The binder covers a surface of the Rap1a immunity protein domain-containing protein from Burkholderia that is built from helices and their adjoining loops. Leucine, methionine and alanine side chains lie there alongside several arginines and a few acidic residues.

The target sequence is: MRTRYKAAAAAFLFATTIGAHAEITTGAKLQEWLSSNDGALHLAATMYIVGVLDDDGVLQAAEMKGLMKPDQAPRHLCASGKAKGPELQQSVARMLNERPELKRMPAVLAVRAALARDYPCS

The binder is an antibody Fv with the starting sequence: VH: EVQLVQSGAEVKKPGASVKVSCKASGYTDDIYFMHWVRQAPGQGLEWIGGIFVGVDFTKYRRKFQGRVTMTADTSTSTVYMELSSLRSEDTAVYYCTRLEYRDDYEFFAYWGQGTLVTVSS VL: DVQVTQSPSSLSASVGDRVTITCRSSQSTHGYDGYDDLSWYLHKPGKAPQLLIYGASNRASGVPDRFSGSGSGTDFTLTISSLQPEDFATYYCLQNDEFLYTFGQGTKVEIK

The predicted pose of the binder on its target:
């Protein structure tokens, strides 16, 4: 009967370890925030999108300083200075509605695809 | 109709690199997933990785991480796969294939004709 | 990593035979929305792979109705109800798991 105990303990420890990791924000979760009537969830969505823009700015700076090669980073974004929070939310919401396959993916992909389409760098 | 046309066959020596191209035509989207799959002689199909064109996000099978690079040139509708530090085991036919999405399902509907890469001394 | 195992690895059959190929995944193929995301492909030497079945049971455009798919979760089946001369090929299932795409090892269908 020790075999069942060891298997149950291993399964329990594995599940506990998985549950301790930070979860990736999916497109589905971001869509939930964007479609909510709750202002706090809309703020969370805006902060997520701004976080993607901030990180993109750091990647662009690293590339310009020669710390990163151009093919090591995603396509740069140019939405900063062109759009405000509500416009950013609408852009991402449209992308998630149009491309439902992005719901199962990391939300950053939907954000980057939306902003690259709606606010091109040229 | 989507068509995928790949570059011609390559013969390389061990340790070299190869860059295979895949030119797309007939697509209506400015963003899409392009994937690369290979088949070595006597072996099954093996997924190498993919690129989300338009964003340039990439994902590679672990065994290829560090040796493969996928890039896209949207002005020419061409995706590239570069495989470095070639070994004889990398001899294979390499296919590009476009991921399609329908009714909440994903599948590889469109395939290039394949590019034979031969790695020999 | 997801492991995908096909059975059998090869088989010999005659024209007109009913052929059944199985595919087992080490993890469920259900997406976040509950749909099974497994597809089947036919591959002949010198040609690109050809989609047969998507979403476990949906025939792709132009695929004859002798091809059918079934199953859910971790166990899936491709059936050819009456094998034709053009059906001698190698068959592969494919599972998507969070951007990782895993083919089964293949099932070669040969003339008896």
């Amino acid at each position: 009967m020790r075999t069942r105990y060891k298997a149950a303990a291993a399964a329990f420890l594995f599940a506990t370890t998985i549950g301790a990791h930070a979860e990736i924000t999916t497109g589905a979760k971001l869509q939930e925030w964007l479609s909510s009537n709750d202002g706090a969830l809309h703020l969370a969505a805006t902060m997520y999108i701004v976080g993607v823009l901030d990180d993109d700015g750091v990647l662009q700076a690293a590339e310009m300083k020669g710390l990163m090669k151009p093919d090591q980073a995603p396509r740069h974004l140019c939405a900063s200075g062109k759009a405000k929070g509500p416009e950013l939310q609408q852009s991402v919401a449209r992308m998630l509605n149009e491309r439902p396959e992005l719901k199962r993916m990391p939300a950053v992909l939907a954000v980057r695809a939306a902003l690259a389409r709606d606010y091109p760098c040229s | 109709e989507v068509q995928l046309v790949q570059s011609g066959a390559e013969v390389k020596k061990p340790g070299a690199s190869v860059k295979v191209s895949c030119k797309a035509s007939g697509y209506t989207d400015d963003i899409y997933f392009m994937h690369w799959v290979r088949q070595a002689p006597g072996q099954g199909l093996e997924w190498i990785g993919g690129i989300f064109v338009g964003v340039d996000f990439t994902k590679y099978r672990r065994k290829f991480q560090g040796r493969v690079t996928m890039t896209a040139d949207t002005s020419t509708s061409t995706v590239y796969m570069e495989l470095s530090s070639l070994r004889s085991e990398d001899t294979a036919v390499y296919y590009c294939t476009r991921l399609e999405y329908r009714d909440d399902y994903e599948f590889f509907a469109y395939w290039g004709q394949g590019t034979l890469v031969t790695v020999s001394s | 990593d997801v492991q995908v195992t096909q059975s059998p690895s090869s088989l010999s059959a005659s024209v007109g035979d009913r052929v059944t190929i199985t595919c087992r995944s080490s993890q469920s193929t259900h997406g976040y929305d509950g749909y099974d995301d497994l597809s089947w492909y036919l591959h002949k030497p010198g040609k690109a792979p050809q989609l047969l079945i998507y979403g476990a049971s949906n025939r792709a455009s132009g695929v004859p109705d002798r091809f059918s798919g079934s199953g859910s979760g971790t166990d899936f089946t491709l059936t050819i109800s009456s094998l034709q001369p053009e059906d001698f090929a190698t068959y592969y299932c494919l599972q998507n798991d969070e951007f990782l795409y895993t083919f089964g090892q293949g099932t070669k269908v040969e003339i008896k």

Numbering is sequential along each chain. Binder residues are marked heavy or light, and all others belong to the target. Each candidate is compared with the reference, the best design up to that point. All structures and binding changes are computed predictions, not measurements.

## Heavy F33V

Computed against the starting reference, heavy F33V is strongly negative for binding. Heavy Phe33, in CDR-H1, rests against target Met105. With valine, no reliable complex emerges, which suggests that a short, branched side chain cannot stand in for the ring.

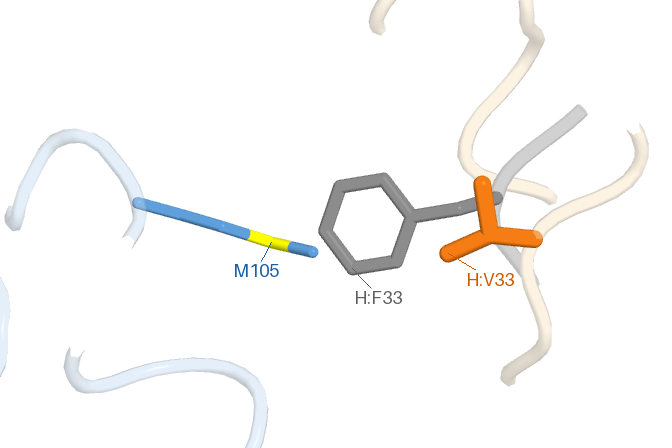
Heavy F33V beside target Met105, with the old side chain gray, the new one orange and target residues blue. The close-ups each come from a single predicted structure, whose polar contacts are dashed; some don't hold up in repeat predictions, and the text doesn't count them.

## Heavy I31L

The heavy I31L candidate is predicted to bind much more tightly than the reference. Isoleucine at this CDR-H1 position contacts target Met95 and Arg99. Leucine keeps both, reaches Ala113 and adds a backbone hydrogen bond to Arg99. Heavy Phe33 also gains Leu109 and heavy Phe57 gains Val108, although light Phe99 loses Met105 and Pro106. Moving the branch point away from the backbone probably lets the loop sit more snugly. This candidate becomes the reference.

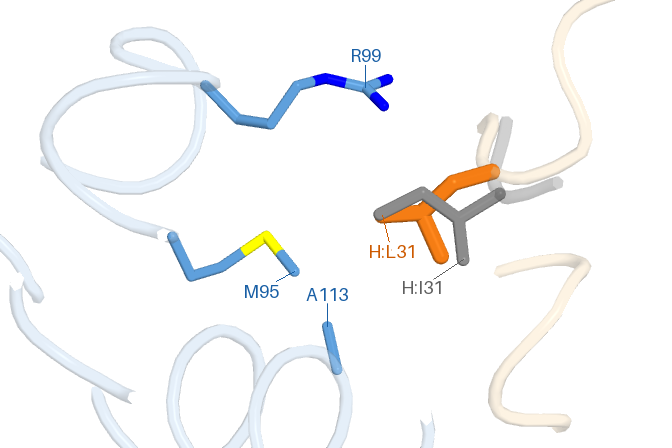
Heavy I31L with target Met95, Arg99 and Ala113.

## Heavy L99I

The verdict on heavy L99I is that predicted binding worsens sharply. Heavy Leu99, in CDR-H3, only grazes target Met105, and isoleucine holds no consistent contact. The binder shifts, separating heavy Phe57 from Val108 and light Tyr32 from Ala28 and Lys103. The leucine may therefore matter mainly in shaping its own loop.

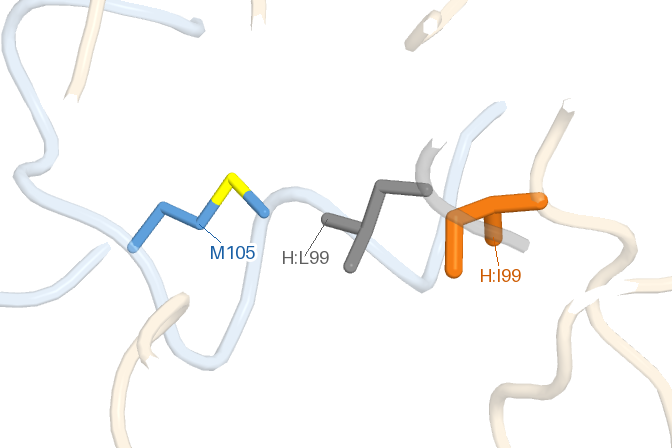
Heavy L99I near target Met105.

## Heavy G54Q

In brief, the prediction for heavy G54Q is much worse. The backbone hydrogen bond from this CDR-H2 position to target Arg75 survives, but the binder moves: heavy Leu31 loses Ala113, and light Tyr32 and light Asp37 lose their packing against Arg104. The loop plausibly needs the small size or backbone freedom of glycine.

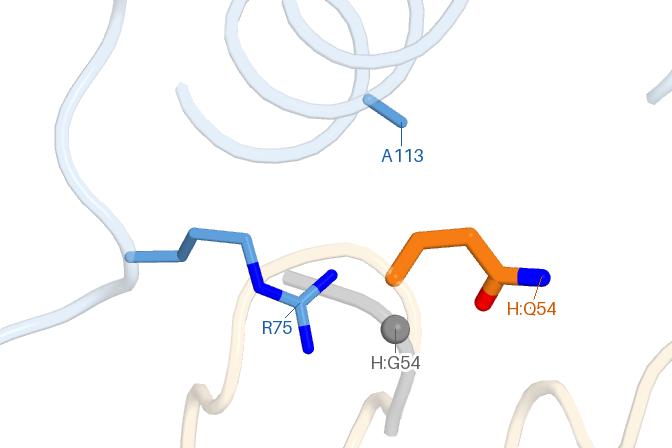
Heavy G54Q with target Arg75 and Ala113.

## Heavy D56L

Modelled against the reference, heavy D56L is negative for binding. Heavy Asp56, in CDR-H2, forms a salt bridge with target Arg75, whereas leucine simply lies against Pro74 and Arg75. Light Phe99 regains Met105 and Pro106, but heavy-chain contacts with Asp71, Val108 and Leu109 are lost. Nonpolar contact appears to be a poor exchange for the charge pair.

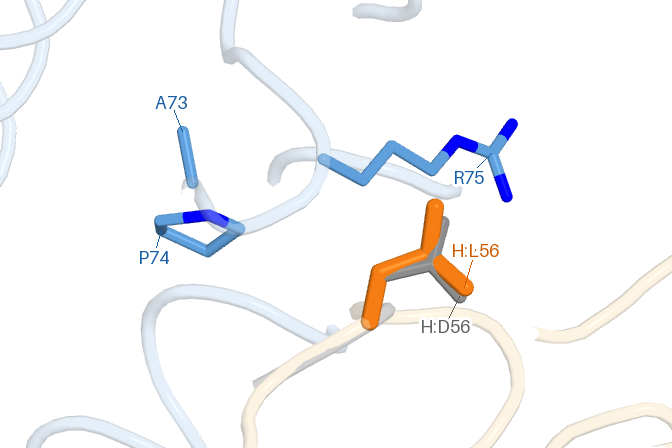
Heavy D56L with target Ala73, Pro74 and Arg75.

## Heavy D104W

The heavy D104W candidate is expected to bind far more weakly than the reference. Heavy Asp104, in CDR-H3, makes a backbone hydrogen bond to target Arg104. With tryptophan the binder cannot be placed with confidence, so the cause is uncertain. Added bulk and the loss of negative charge near the arginine are both possible.

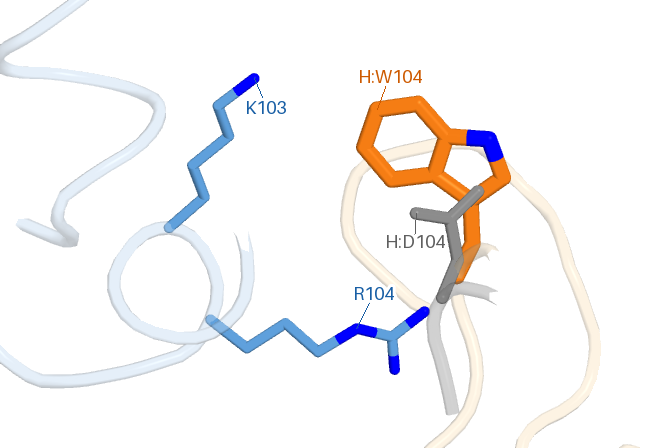
Heavy D104W with target Lys103 and Arg104.

## Heavy V55D

For heavy V55D, the computed verdict is greatly worsened binding. Heavy Val55, in CDR-H2, pairs its backbone with that of target Arg75 through a hydrogen bond and nestles against Arg112 and Ala113. Aspartate yields no dependable binding arrangement. Despite the nearby arginines, burying a charge here is probably too costly.

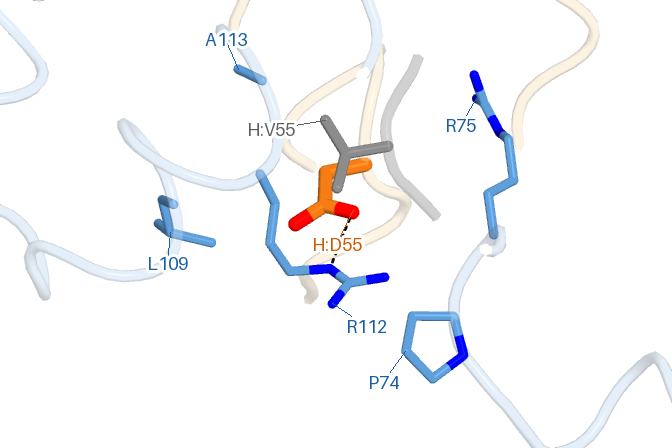
Heavy V55D with target Pro74, Arg75, Leu109, Arg112 and Ala113.

## Light Y32D

In a word, the predicted effect of light Y32D is neutral. Light Tyr32, in CDR-L1, lies against target Ala28, Lys103 and Arg104, while aspartate only brushes Thr26. Light Tyr35 takes up packing against Arg104 as light Asp37 gives it up, which may partly compensate. The reference is unchanged.

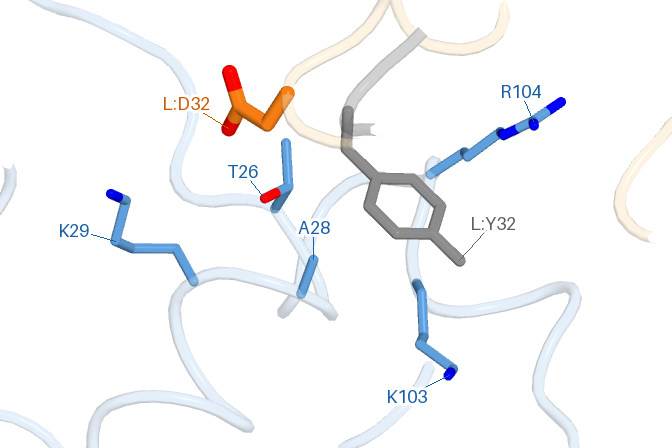
Light Y32D with target Thr26, Ala28, Lys29, Lys103 and Arg104.

## Heavy F52L

Set against the reference, heavy F52L is computed to be negative for binding. The CDR-H2 phenylalanine spans target Leu102, Leu109 and Ala113, of which leucine retains only Leu109. Heavy Phe33 and heavy Phe57 also lose hydrophobic contacts, although light Phe99 gains some. The ring seems to support a cluster of side chains that the smaller leucine cannot hold in place.

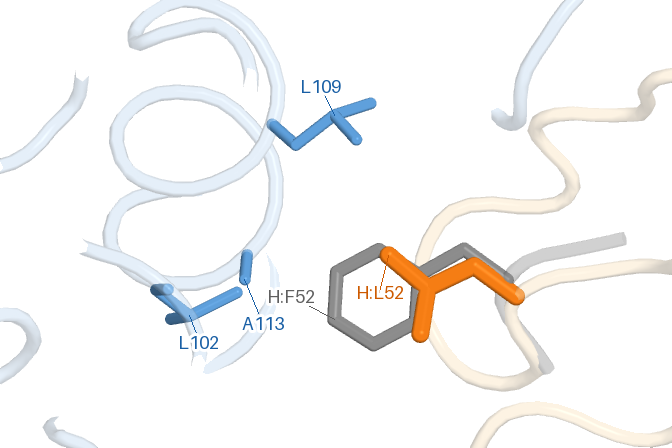
Heavy F52L with target Leu102, Leu109 and Ala113.

## Heavy D56W

The heavy D56W candidate is predicted to bind more weakly than the reference. Like leucine, tryptophan contacts target Pro74 and Arg75 at the expense of the salt bridge. That two such different side chains both fall short points to the missing charge as the likely cause.

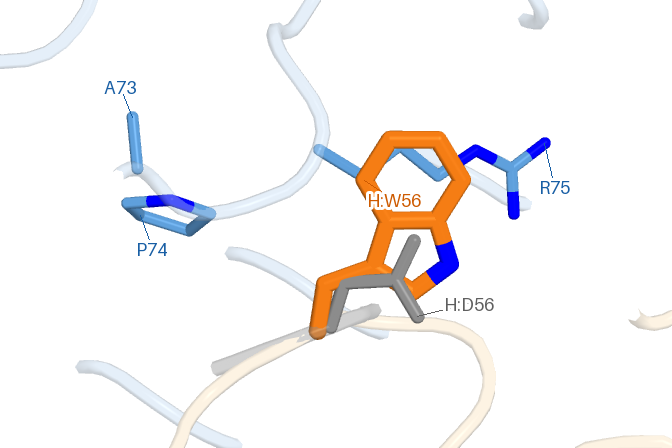
Heavy D56W with target Ala73, Pro74 and Arg75.

## Heavy Y101K

The modelled verdict on heavy Y101K is that binding worsens greatly. Heavy Tyr101, in CDR-H3, rests on target Pro100 and Glu101. Lysine keeps these contacts and forms a salt bridge with Glu101, but it also brings its positive charge close to Arg99. Repulsion may contribute, along with contacts lost elsewhere at Asp71, Lys103 and Val108.

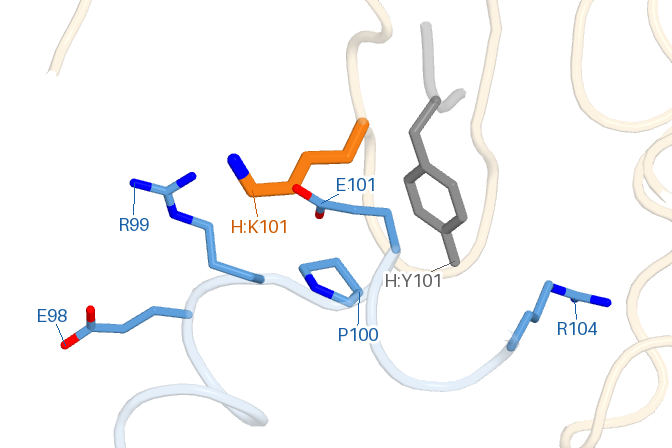
Heavy Y101K with target Glu98, Arg99, Pro100, Glu101 and Arg104.

## Heavy Y101R

Put briefly, heavy Y101R is predicted to be much worse than the reference. Arginine also contacts target Pro100 and pairs with Glu101, yet the binder shifts and light Asp37 no longer packs against Arg104. Together, the two basic replacements suggest that a salt bridge here cannot make up for the fit of the tyrosine ring.

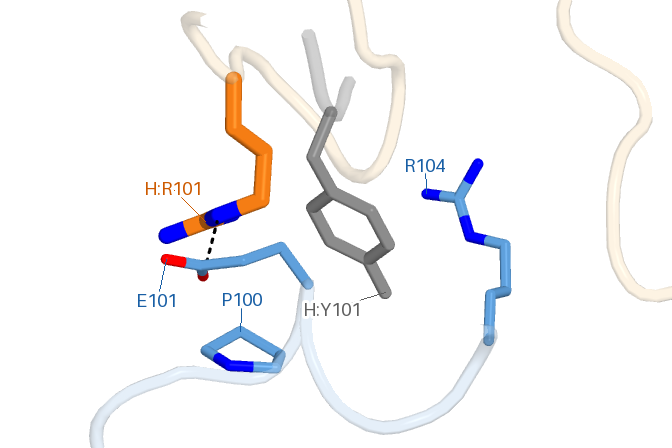
Heavy Y101R with target Pro100, Glu101 and Arg104.

## Heavy F57M

Computed against the reference, heavy F57M is positive for binding. Heavy Phe57, in CDR-H2, touches target Val108 and Leu109. Methionine keeps Leu109 and trades Val108 for Pro74 and Arg112. Its flexible chain may follow the surface between loop and helix better than a rigid ring does. The replacement joins heavy I31L in the reference.

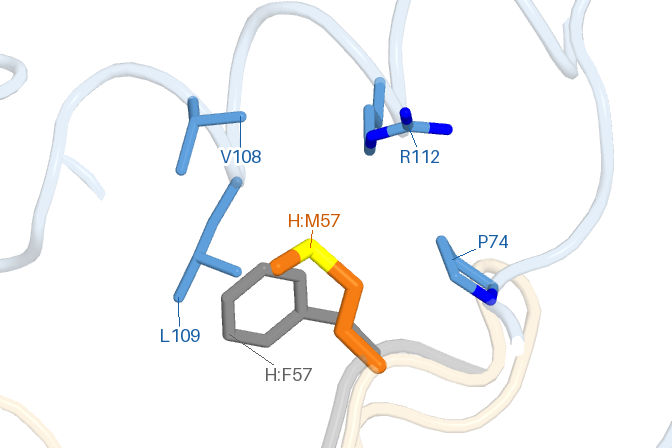
Heavy F57M with target Pro74, Val108, Leu109 and Arg112.

## Heavy Y105R

The heavy Y105R candidate and the new reference are expected to bind about equally. Heavy Tyr105, in CDR-H3, makes only glancing contact with target Arg104. Arginine puts a like charge nearby without evident penalty, perhaps because solvent screens it. The tyrosine is retained.

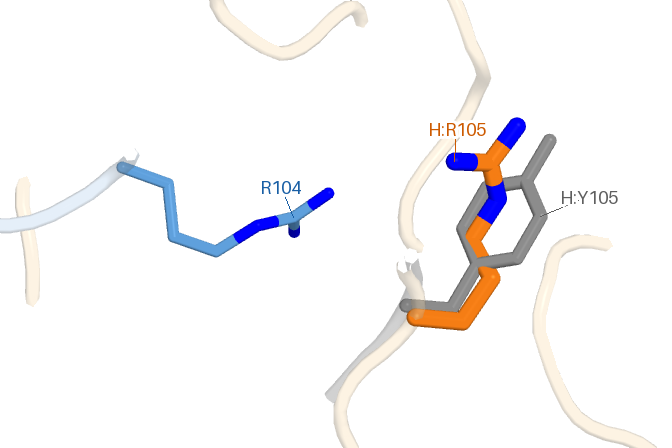
Heavy Y105R beside target Arg104.

## Light Y32E

For light Y32E, the verdict is that predicted binding holds steady. Glutamate gives up the tyrosine's contacts with target Ala28, Lys103 and Arg104 and merely skims Thr3. As with aspartate, the result suggests that this packing contributes little overall. The reference stays as it is.

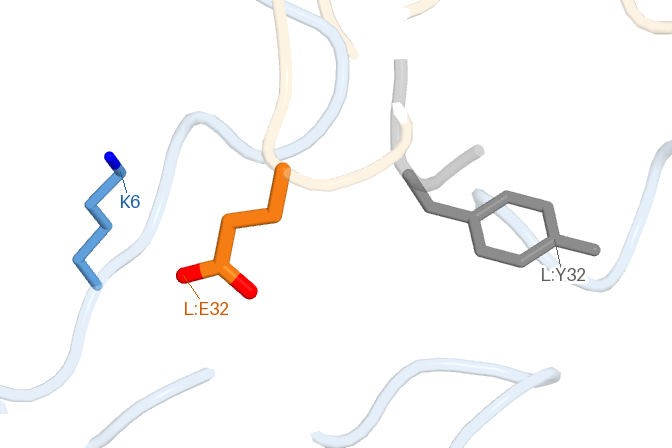
Light Y32E with target Lys6, the old binder superimposed on the new pose.

## Heavy E106F

In a word, the prediction for heavy E106F is better. Heavy Glu106, in CDR-H3, forms a salt bridge with target Arg104 in the starting design, but in the reference it only grazes Glu101, Arg104 and Met105. Phenylalanine packs against all of them, presumably using the nonpolar parts of their side chains. Light Tyr35 also meets Arg104, and light Tyr32 exchanges its contacts with Ala28 and Lys103 for a hydrogen bond to the Arg104 backbone. The replacement is carried forward.

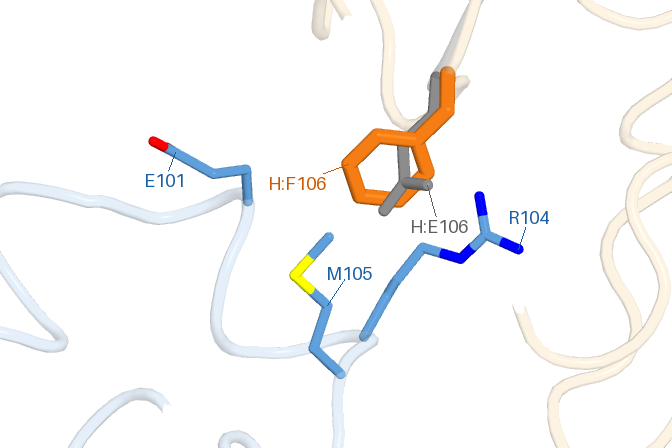
Heavy E106F with target Glu101, Arg104 and Met105.

## What the target favors

The best design overall carries heavy I31L + F57M + E106F. Its interface is modelled with confidence, and it is predicted to bind far better than the starting design.

Its sequence is: VH: EVQLVQSGAEVKKPGASVKVSCKASGYTDDLYFMHWVRQAPGQGLEWIGGIFVGVDMTKYRRKFQGRVTMTADTSTSTVYMELSSLRSEDTAVYYCTRLEYRDDYFFFAYWGQGTLVTVSS VL: DVQVTQSPSSLSASVGDRVTITCRSSQSTHGYDGYDDLSWYLHKPGKAPQLLIYGASNRASGVPDRFSGSGSGTDFTLTISSLQPEDFATYYCLQNDEFLYTFGQGTKVEIK

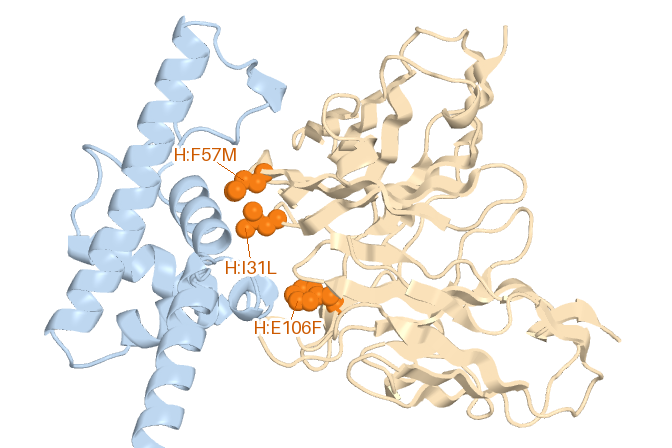
The whole final complex, with the target pale blue, the binder pale orange and side chains that differ from the start as orange spheres.

The predictions favor a closely fitted hydrophobic center over target Met95, Leu102, Met105, Leu109 and Ala113. On the heavy chain, this means leucine at 31, aromatic rings at 33 and 52, valine at 55 and a flexible methionine at 57. Heavy Tyr101 and heavy Phe106 extend the aromatic cover to Pro100, Glu101 and Arg104.

Around this center, the modelled complex meets target arginines with acidic residues: heavy Asp56 pairs with Arg75, heavy Asp29 with Arg99, and light Asp33 and light Asp37 with Arg104. Only the first of these pairs is tested by replacement. Heavy Gly54, heavy Leu99 and heavy Asp104 are best kept, possibly for loop shape, whereas light 32 and heavy 105 tolerate the charged replacements tried.

The predictions disfavor shrinking the rings at heavy 33 and 52, placing an acid at heavy 55 or a base at heavy 101, and trading the aspartates at heavy 56 and 104 for hydrophobic bulk.